Client: The target is a PilZ domain-containing protein from Burkholderiales, possibly just one domain of it. Where does my 78-residue minibinder sit on it?

Target sequence: MSASEEAERRTAERKGLRTRATLLLGQTQAFEVRTLDLASGGMGIVAQANPRPGTVMVIRFQLPIKPMGYVPIEARARVVHSVYSASEQGFKIGLAFIEIRPDAAAAVLRYVQP

Starting binder: MELKIEEDDEGIRLSFVKGGKVRVALLLEDAPKNLEDNEEAWKSLIAEARYDLKDTEEGREAIELIERAYEEWKRRRQ

Modelled complex:
């Protein structure tokens, strides 16, 4: 749309985050995945499963905070894209957060800001 | 690779199938409706695909297929 919106997307978009995370589907399934990056509204991960876009799941991960330590983040997220990656040997999956507690959202925002 | 496009209440869904398997998939929840009647919807779809899919070979192939579909759509509207 506008150059202003494009510039904001580029400057505030994604910050690298490579850690382990747990995906929860329904009440009975849990999967260990790797994260790739984090933004205020979502994150990228790598998984061996290829869930359909639109699938809702919960993701849990530990977010590093300054000057030290971690805060546990739990968010409900929807799959918005997936693509097979030979280099990652799995599916790169884009997640959009749809429910996240305000304190967790604030922590994510502090992490992704320059 | 074969491109399939579907619109429903959740948005616009793209599936790129190769050898009977979905290799690339994308859902645009906030895309403008009525892709067949709306050039801005096509442009938004392409921009989102380029942003989301550019970093893999399978994703770049998907982008090319979407761009081809857009050009074909434009020709039909002449």

Consultant: Its third strand pairs with the target strand running from V80 to Y84, beside the target loop carrying N50, R52 and P53. The structures are predicted, and every effect on binding is computed from the modelled interface, not measured.

Client: Call the best binder at each point the parent sequence. What about L53F? The binder's L53, in its second helix, rests against target H81.

Consultant: That design is predicted to bind far more tightly and becomes the parent sequence. Phenylalanine keeps the contact with target H81 and also reaches V83. These neighbors project from the same face of their strand, and a flat ring probably covers them better than leucine does.

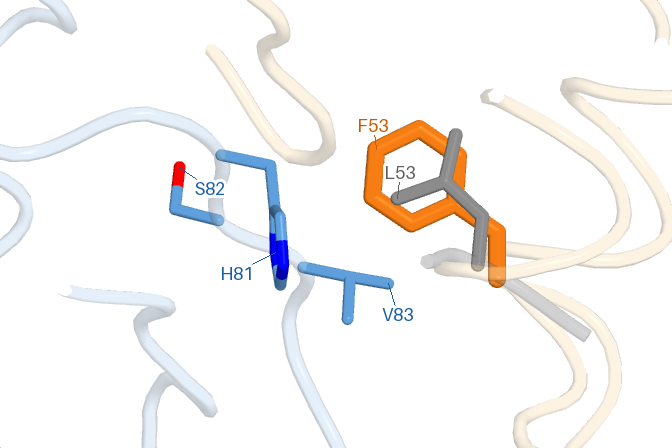
L53F beside target H81, S82 and V83, with the old side chain gray, the new one orange and target residues blue. Throughout, dashed lines are the polar contacts of just the one model drawn; a bond that most other predictions lack is treated as absent in the text.

Client: And R13Y, L26F, E29D and A47M? Binder R13 lies against target R52 and hydrogen-bonds to the P53 backbone. L26 grazes target P53, V80 and H81, E29 forms a salt bridge with target R78, and A47 brushes target S4.

Consultant: The modelled interaction gets much weaker. Y13 meets target P53, F26 meets H81, M47 meets S4, and D29 keeps the salt bridge. However, the hydrogen bond goes, and binder R23 no longer lies against target Y84. Those losses may outweigh the added packing, though no single replacement can be blamed.

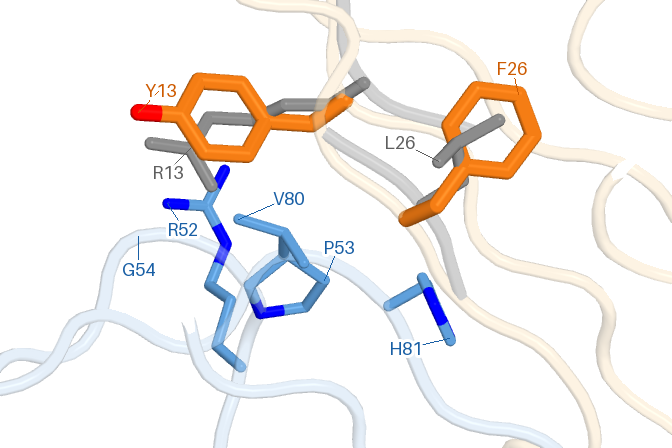
R13Y and L26F near target R52, P53, V80 and H81.

Client: What happens with V24Y and E29W? V24, on the binder's pairing strand, touches target V83, and loop residue E29 pairs with target R78.

Consultant: This scores far below the parent sequence, and the binder cannot be placed reliably. Tyrosine may crowd target V83, while tryptophan cannot supply the negative charge that suits R78.

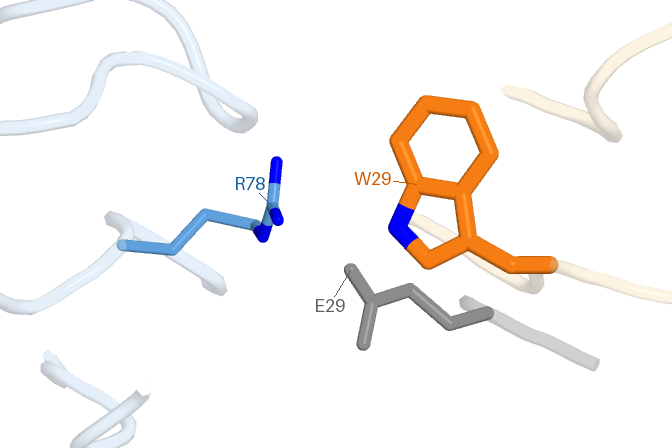
E29W overlaid on the parent pose beside target R78.

Client: Take A47N alone, at the second-helix alanine that brushes target S4.

Consultant: Predicted binding is essentially unchanged, so the parent sequence stays. Asparagine finds no lasting partner, and binder Y51 loses its contact with target A7. Neither contact seems to matter much.

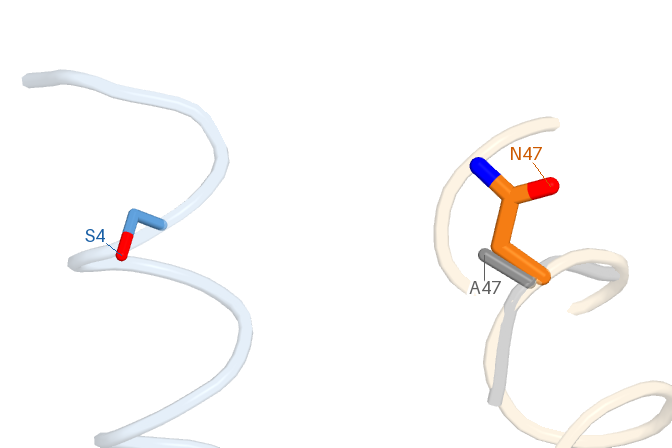
A47N near target S4.

Client: How about E10K, L26I, E29D and Y51S? Binder E10 and E29 both form salt bridges with target R78, and L26 has its glancing contacts. Y51 lies along target A7, R10 and T11, hydrogen-bonding to the T11 backbone.

Consultant: Together they are expected to hurt badly, and no dependable arrangement emerges. Lysine would put a positive charge near target R78, and serine lacks tyrosine's reach toward the target helix. Either could contribute.

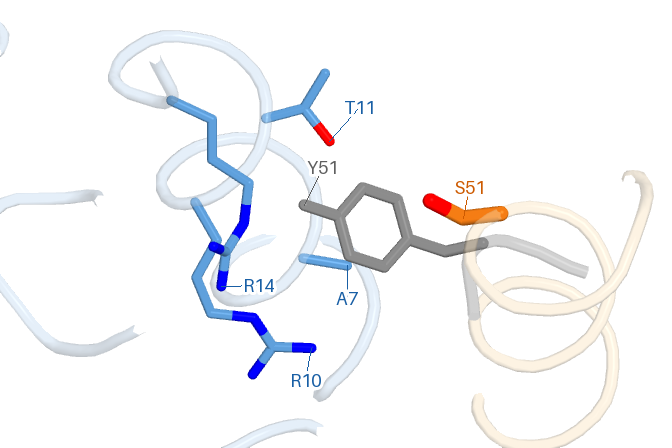
Y51S overlaid on the parent pose with target A7, R10, T11 and R14.

Client: Consider R13V, R23W, A25S and D30V. Binder R13 sits against target R52 and P53. R23 touches target Y84 and pairs with its backbone, while A25 touches target P53 and pairs with the S82 backbone. D30 has no stable contact.

Consultant: The modelled interaction gets stronger, and all four join the parent sequence. V13 rests on target P53, W23 and S25 preserve their predecessors' contacts, and V30 stays unengaged. Binder L27 loses its contact with target P53, and Y51 those with target A7 and R10. Removing a positive charge beside target R52 may relieve repulsion, and tryptophan may give Y84 a broader surface, but the credit belongs to the group.

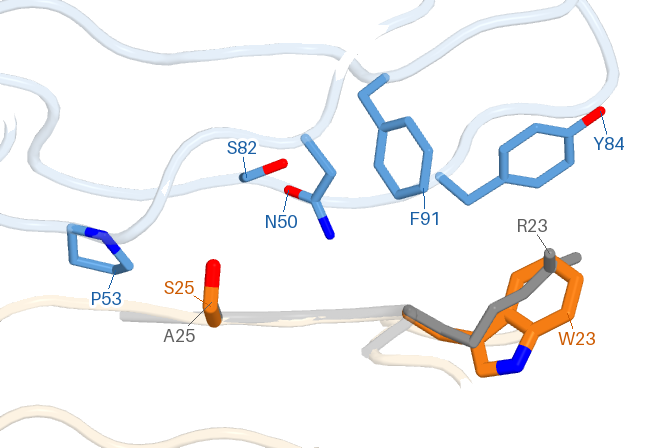
A25S and R23W among target N50, P53, S82, Y84 and F91.

Client: What of E6P, D8F, V13E and L27S? Binder E6 and D8 form salt bridges with target R52, V13 touches target P53, and L27 pairs with the backbone of target V80.

Consultant: The design is predicted to bind far more weakly, with no trustworthy placement. Both acidic partners of target R52 are gone, and proline, lacking a backbone NH, could distort the binder's first strand.

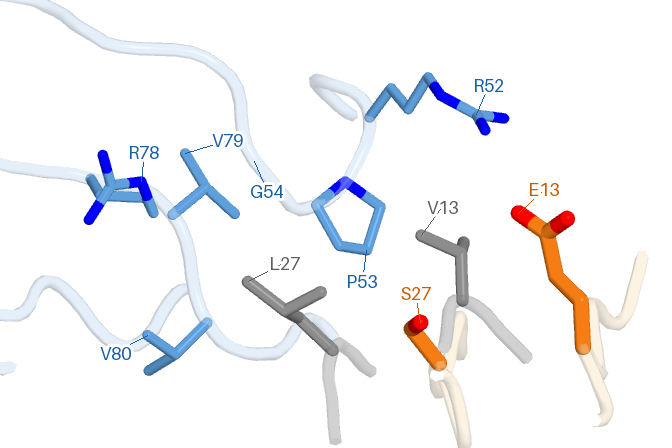
L27S and V13E overlaid on the parent pose near target R52, P53, R78 and V80.

Client: And K21R? That lysine is on the binder's pairing strand but has no consistent target contact.

Consultant: It scores below the parent sequence. Arginine just reaches target F91, a faint contact that does not explain the drop.

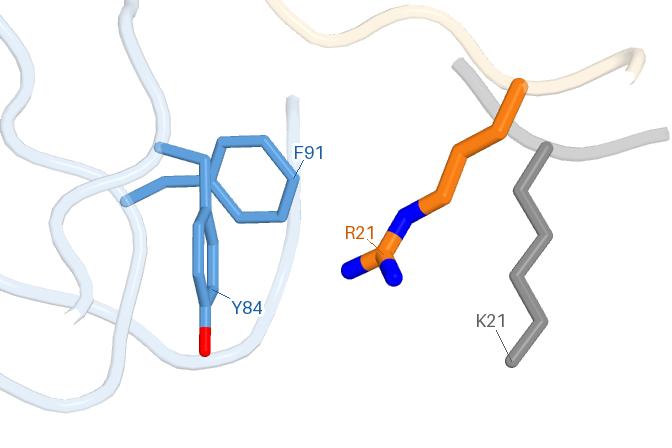
K21R near target Y84 and F91.

Client: Suppose the replacements are E6D, V13W, V22S and S25H. Binder E6 pairs with target R52, and V13 and S25 touch target P53. The backbones of V22 and S25 hydrogen-bond to target N50 and S82, respectively.

Consultant: The modelled interaction becomes far weaker, and its geometry is uncertain. Two large rings replace small side chains around target P53, so crowding is plausible, though the other replacements may also matter.

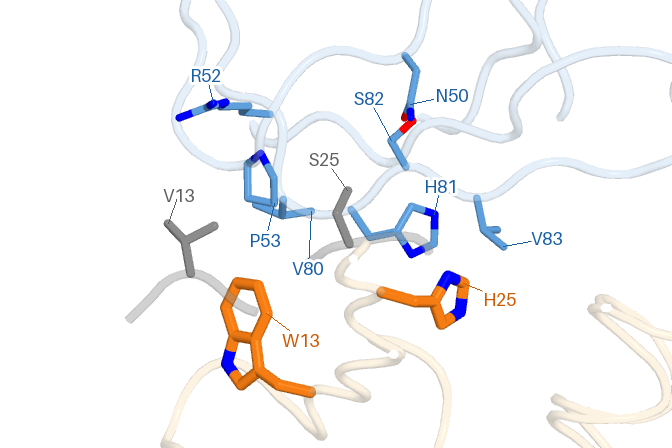
S25H and V13W near target N50, R52, P53 and S82.

Client: What about E10R with F53W? Binder E10 lies against target R78, and F53 spans target H81 and V83.

Consultant: That pair is expected to hurt greatly, leaving the binder's position unresolved. Arginine could repel target R78, and tryptophan could be too large for the space phenylalanine fills. This design cannot separate the two.

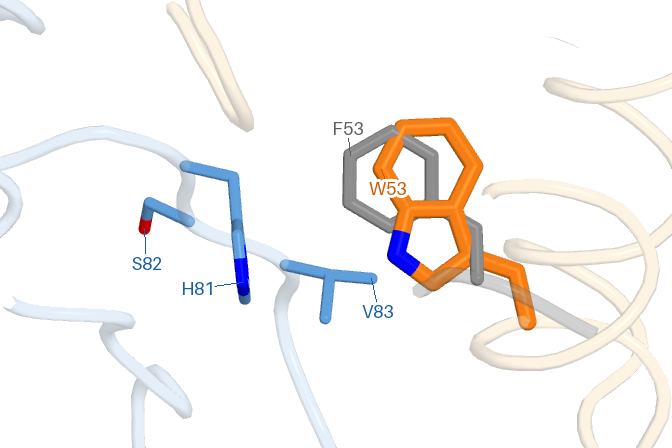
F53W overlaid on the parent pose beside target H81, S82 and V83.

Client: How do W23Y, V24Y, S25R and T56S fare? The three strand residues touch target Y84, V83 and P53, respectively, and binder loop residue T56 touches target V83 and S85.

Consultant: They score far below the parent sequence, without a credible docked structure. Strand pairing requires the backbones to approach closely, and bulkier side chains at binder positions 24 and 25 might prevent that.

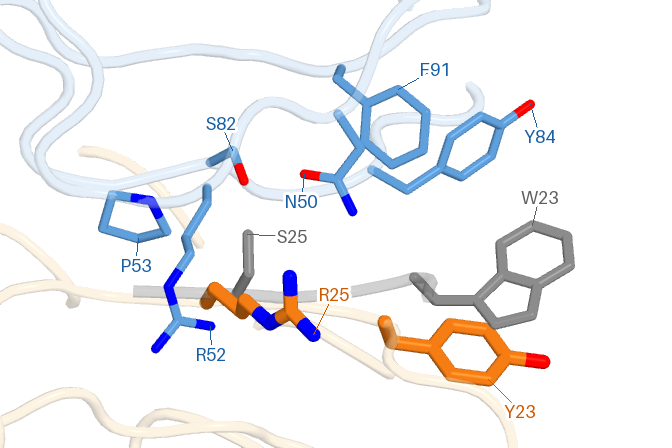
S25R and W23Y near target R52, P53, S82 and Y84.

Client: And F53Q alone, replacing the ring against target H81 and V83?

Consultant: It is predicted to bind much more weakly, and the new contacts cannot be read with confidence. Glutamine is flexible and polar, probably a poor match for that patch. With leucine also scoring below phenylalanine, both hydrophobicity and shape appear to count.

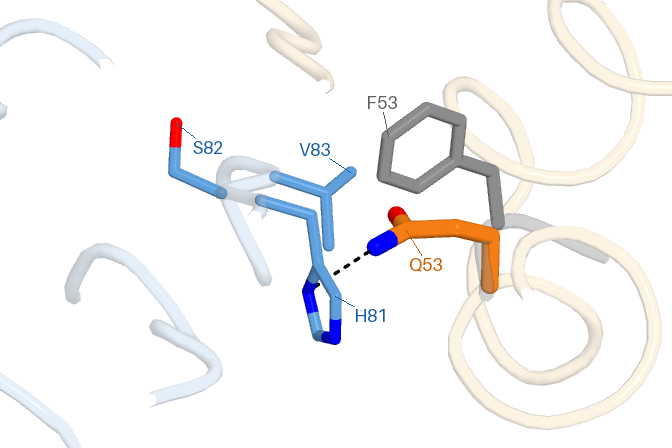
F53Q beside target H81, S82 and V83.

Client: Take E10D, V13Q, D52N and T56R. Binder E10 touches target R78, V13 touches P53, D52 hydrogen-bonds to H81, and T56 sits against V83 and S85.

Consultant: The modelled interaction weakens sharply, and no clear binding mode remains. Arginine may not fit where threonine sits, and glutamine puts a polar group beside the nonpolar ring of target P53. Both explanations are tentative.

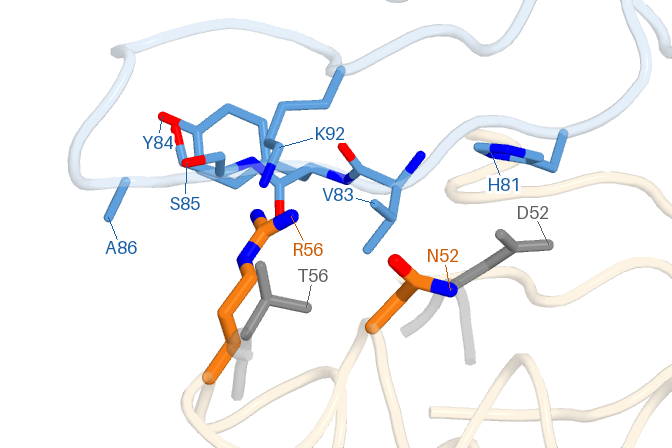
D52N and T56R overlaid on the parent pose near target H81, V83 and S85.

Client: What does D52F do? That second-helix aspartate both leans on target H81 and hydrogen-bonds to it.

Consultant: It scores about level with the parent sequence and is not carried forward. Phenylalanine contacts target T11 and H81, and binder L27 gains a contact with target R78. The extra packing may offset the lost hydrogen bond.

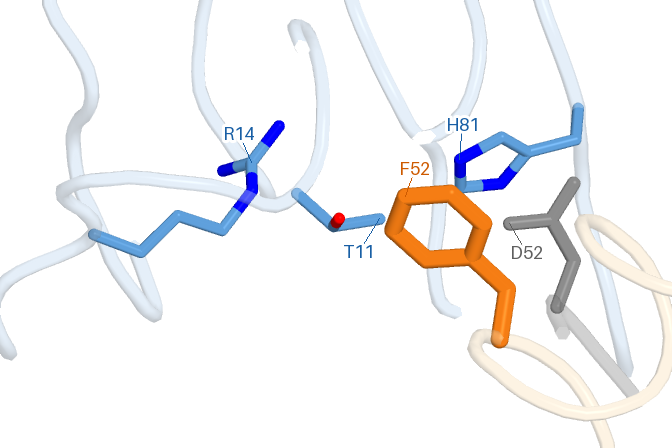
D52F near target T11, R14 and H81.

Client: How about K33E and L65E, in the binder's first and third helices? Neither old residue keeps contact with the target.

Consultant: The pair is expected to help, and both enter the parent sequence. Neither glutamate has a stable target contact, so direct contacts do not explain the gain. A more negative binder might suit a site bearing several arginines, or its fold might shift subtly.

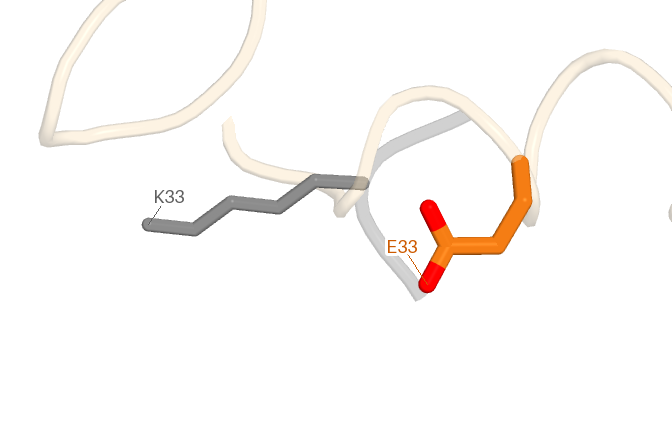
K33E with the old binder overlaid on the new pose and no target residue close enough to draw.

Client: And L28F? That leucine is on the binder's pairing strand, without a regular target partner.

Consultant: The modelled interaction stays much the same, and the parent sequence keeps leucine. Phenylalanine does not engage the target either, which probably explains the indifference.

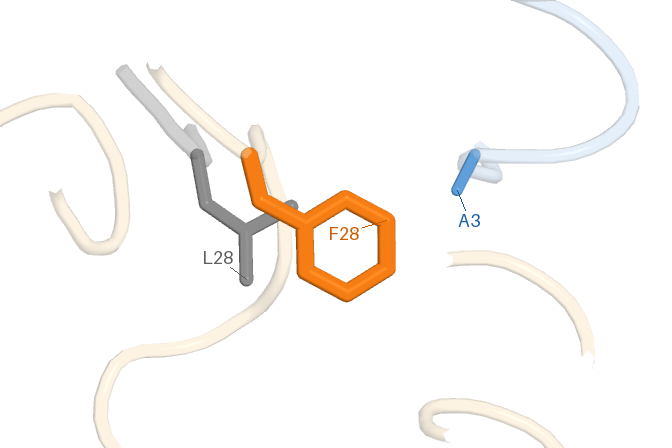
L28F with target A3.

Client: What about V13R, W23Y, L27N and D52E? Binder V13 now touches target R52 and P53. W23 lies against target Y84 and pairs with its backbone, L27 pairs with target V80, and D52 hydrogen-bonds to target H81.

Consultant: This design is predicted to bind far more weakly, with no reliable pose to inspect. Arginine restores a positive charge beside target R52, and asparagine is generally less suited to a strand than leucine. Either may contribute, but neither is isolated.

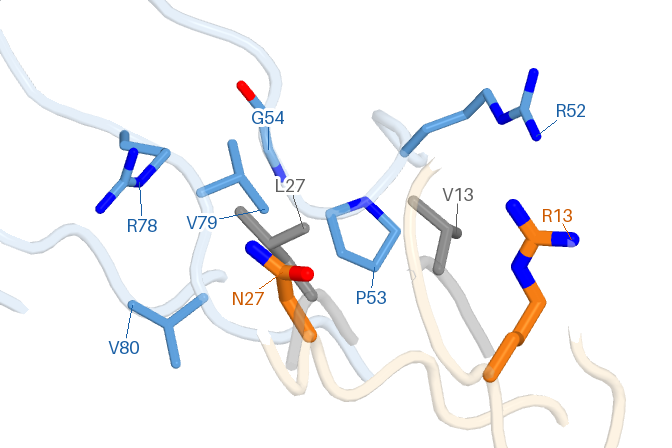
L27N and V13R near target R52, P53, R78 and V80.

Client: Which design comes out best overall?

Consultant: The one carrying R13V, R23W, A25S, D30V, K33E, L53F and L65E. It is predicted to bind far more tightly than the starting binder, with a confidently modelled interface.

Its sequence is: MELKIEEDDEGIVLSFVKGGKVWVSLLLEVAPENLEDNEEAWKSLIAEARYDFKDTEEGREAIEEIERAYEEWKRRRQ

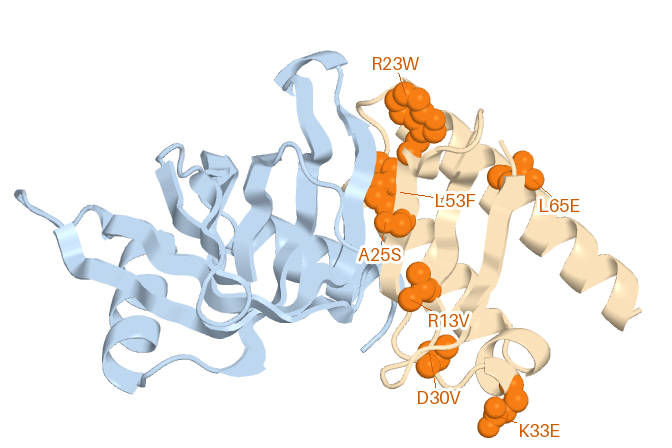
The whole final complex, with the target pale blue, the binder pale orange and side chains that differ from the start as orange spheres.

Client: So what does this target want from a binder?

Consultant: The predictions favor a strand whose backbone, at binder positions 23, 25 and 27, pairs with target Y84, S82 and V80, while position 22 hydrogen-bonds to target N50. The clearest side-chain preference is phenylalanine at binder position 53, covering target H81 and V83, with binder V24, L26 and T56 sharing that patch. Binder position 52 accepts either aspartate or phenylalanine against target H81.

The evidence from grouped replacements is less certain. It favors small residues at binder positions 13 and 25 around target P53, tryptophan at 23 against target Y84, and tyrosine at 51 against target T11. It also favors acidic residues at binder positions 6 and 8 for target R52, at 10 for target R78, and at 33 and 65 away from the interface.

The predictions argue against glutamine at binder position 53 and arginine at 21. More tentatively, avoid positive charges facing target R52 or R78, and bulky side chains at binder positions 13, 24 and 25 that could hold the paired strands apart.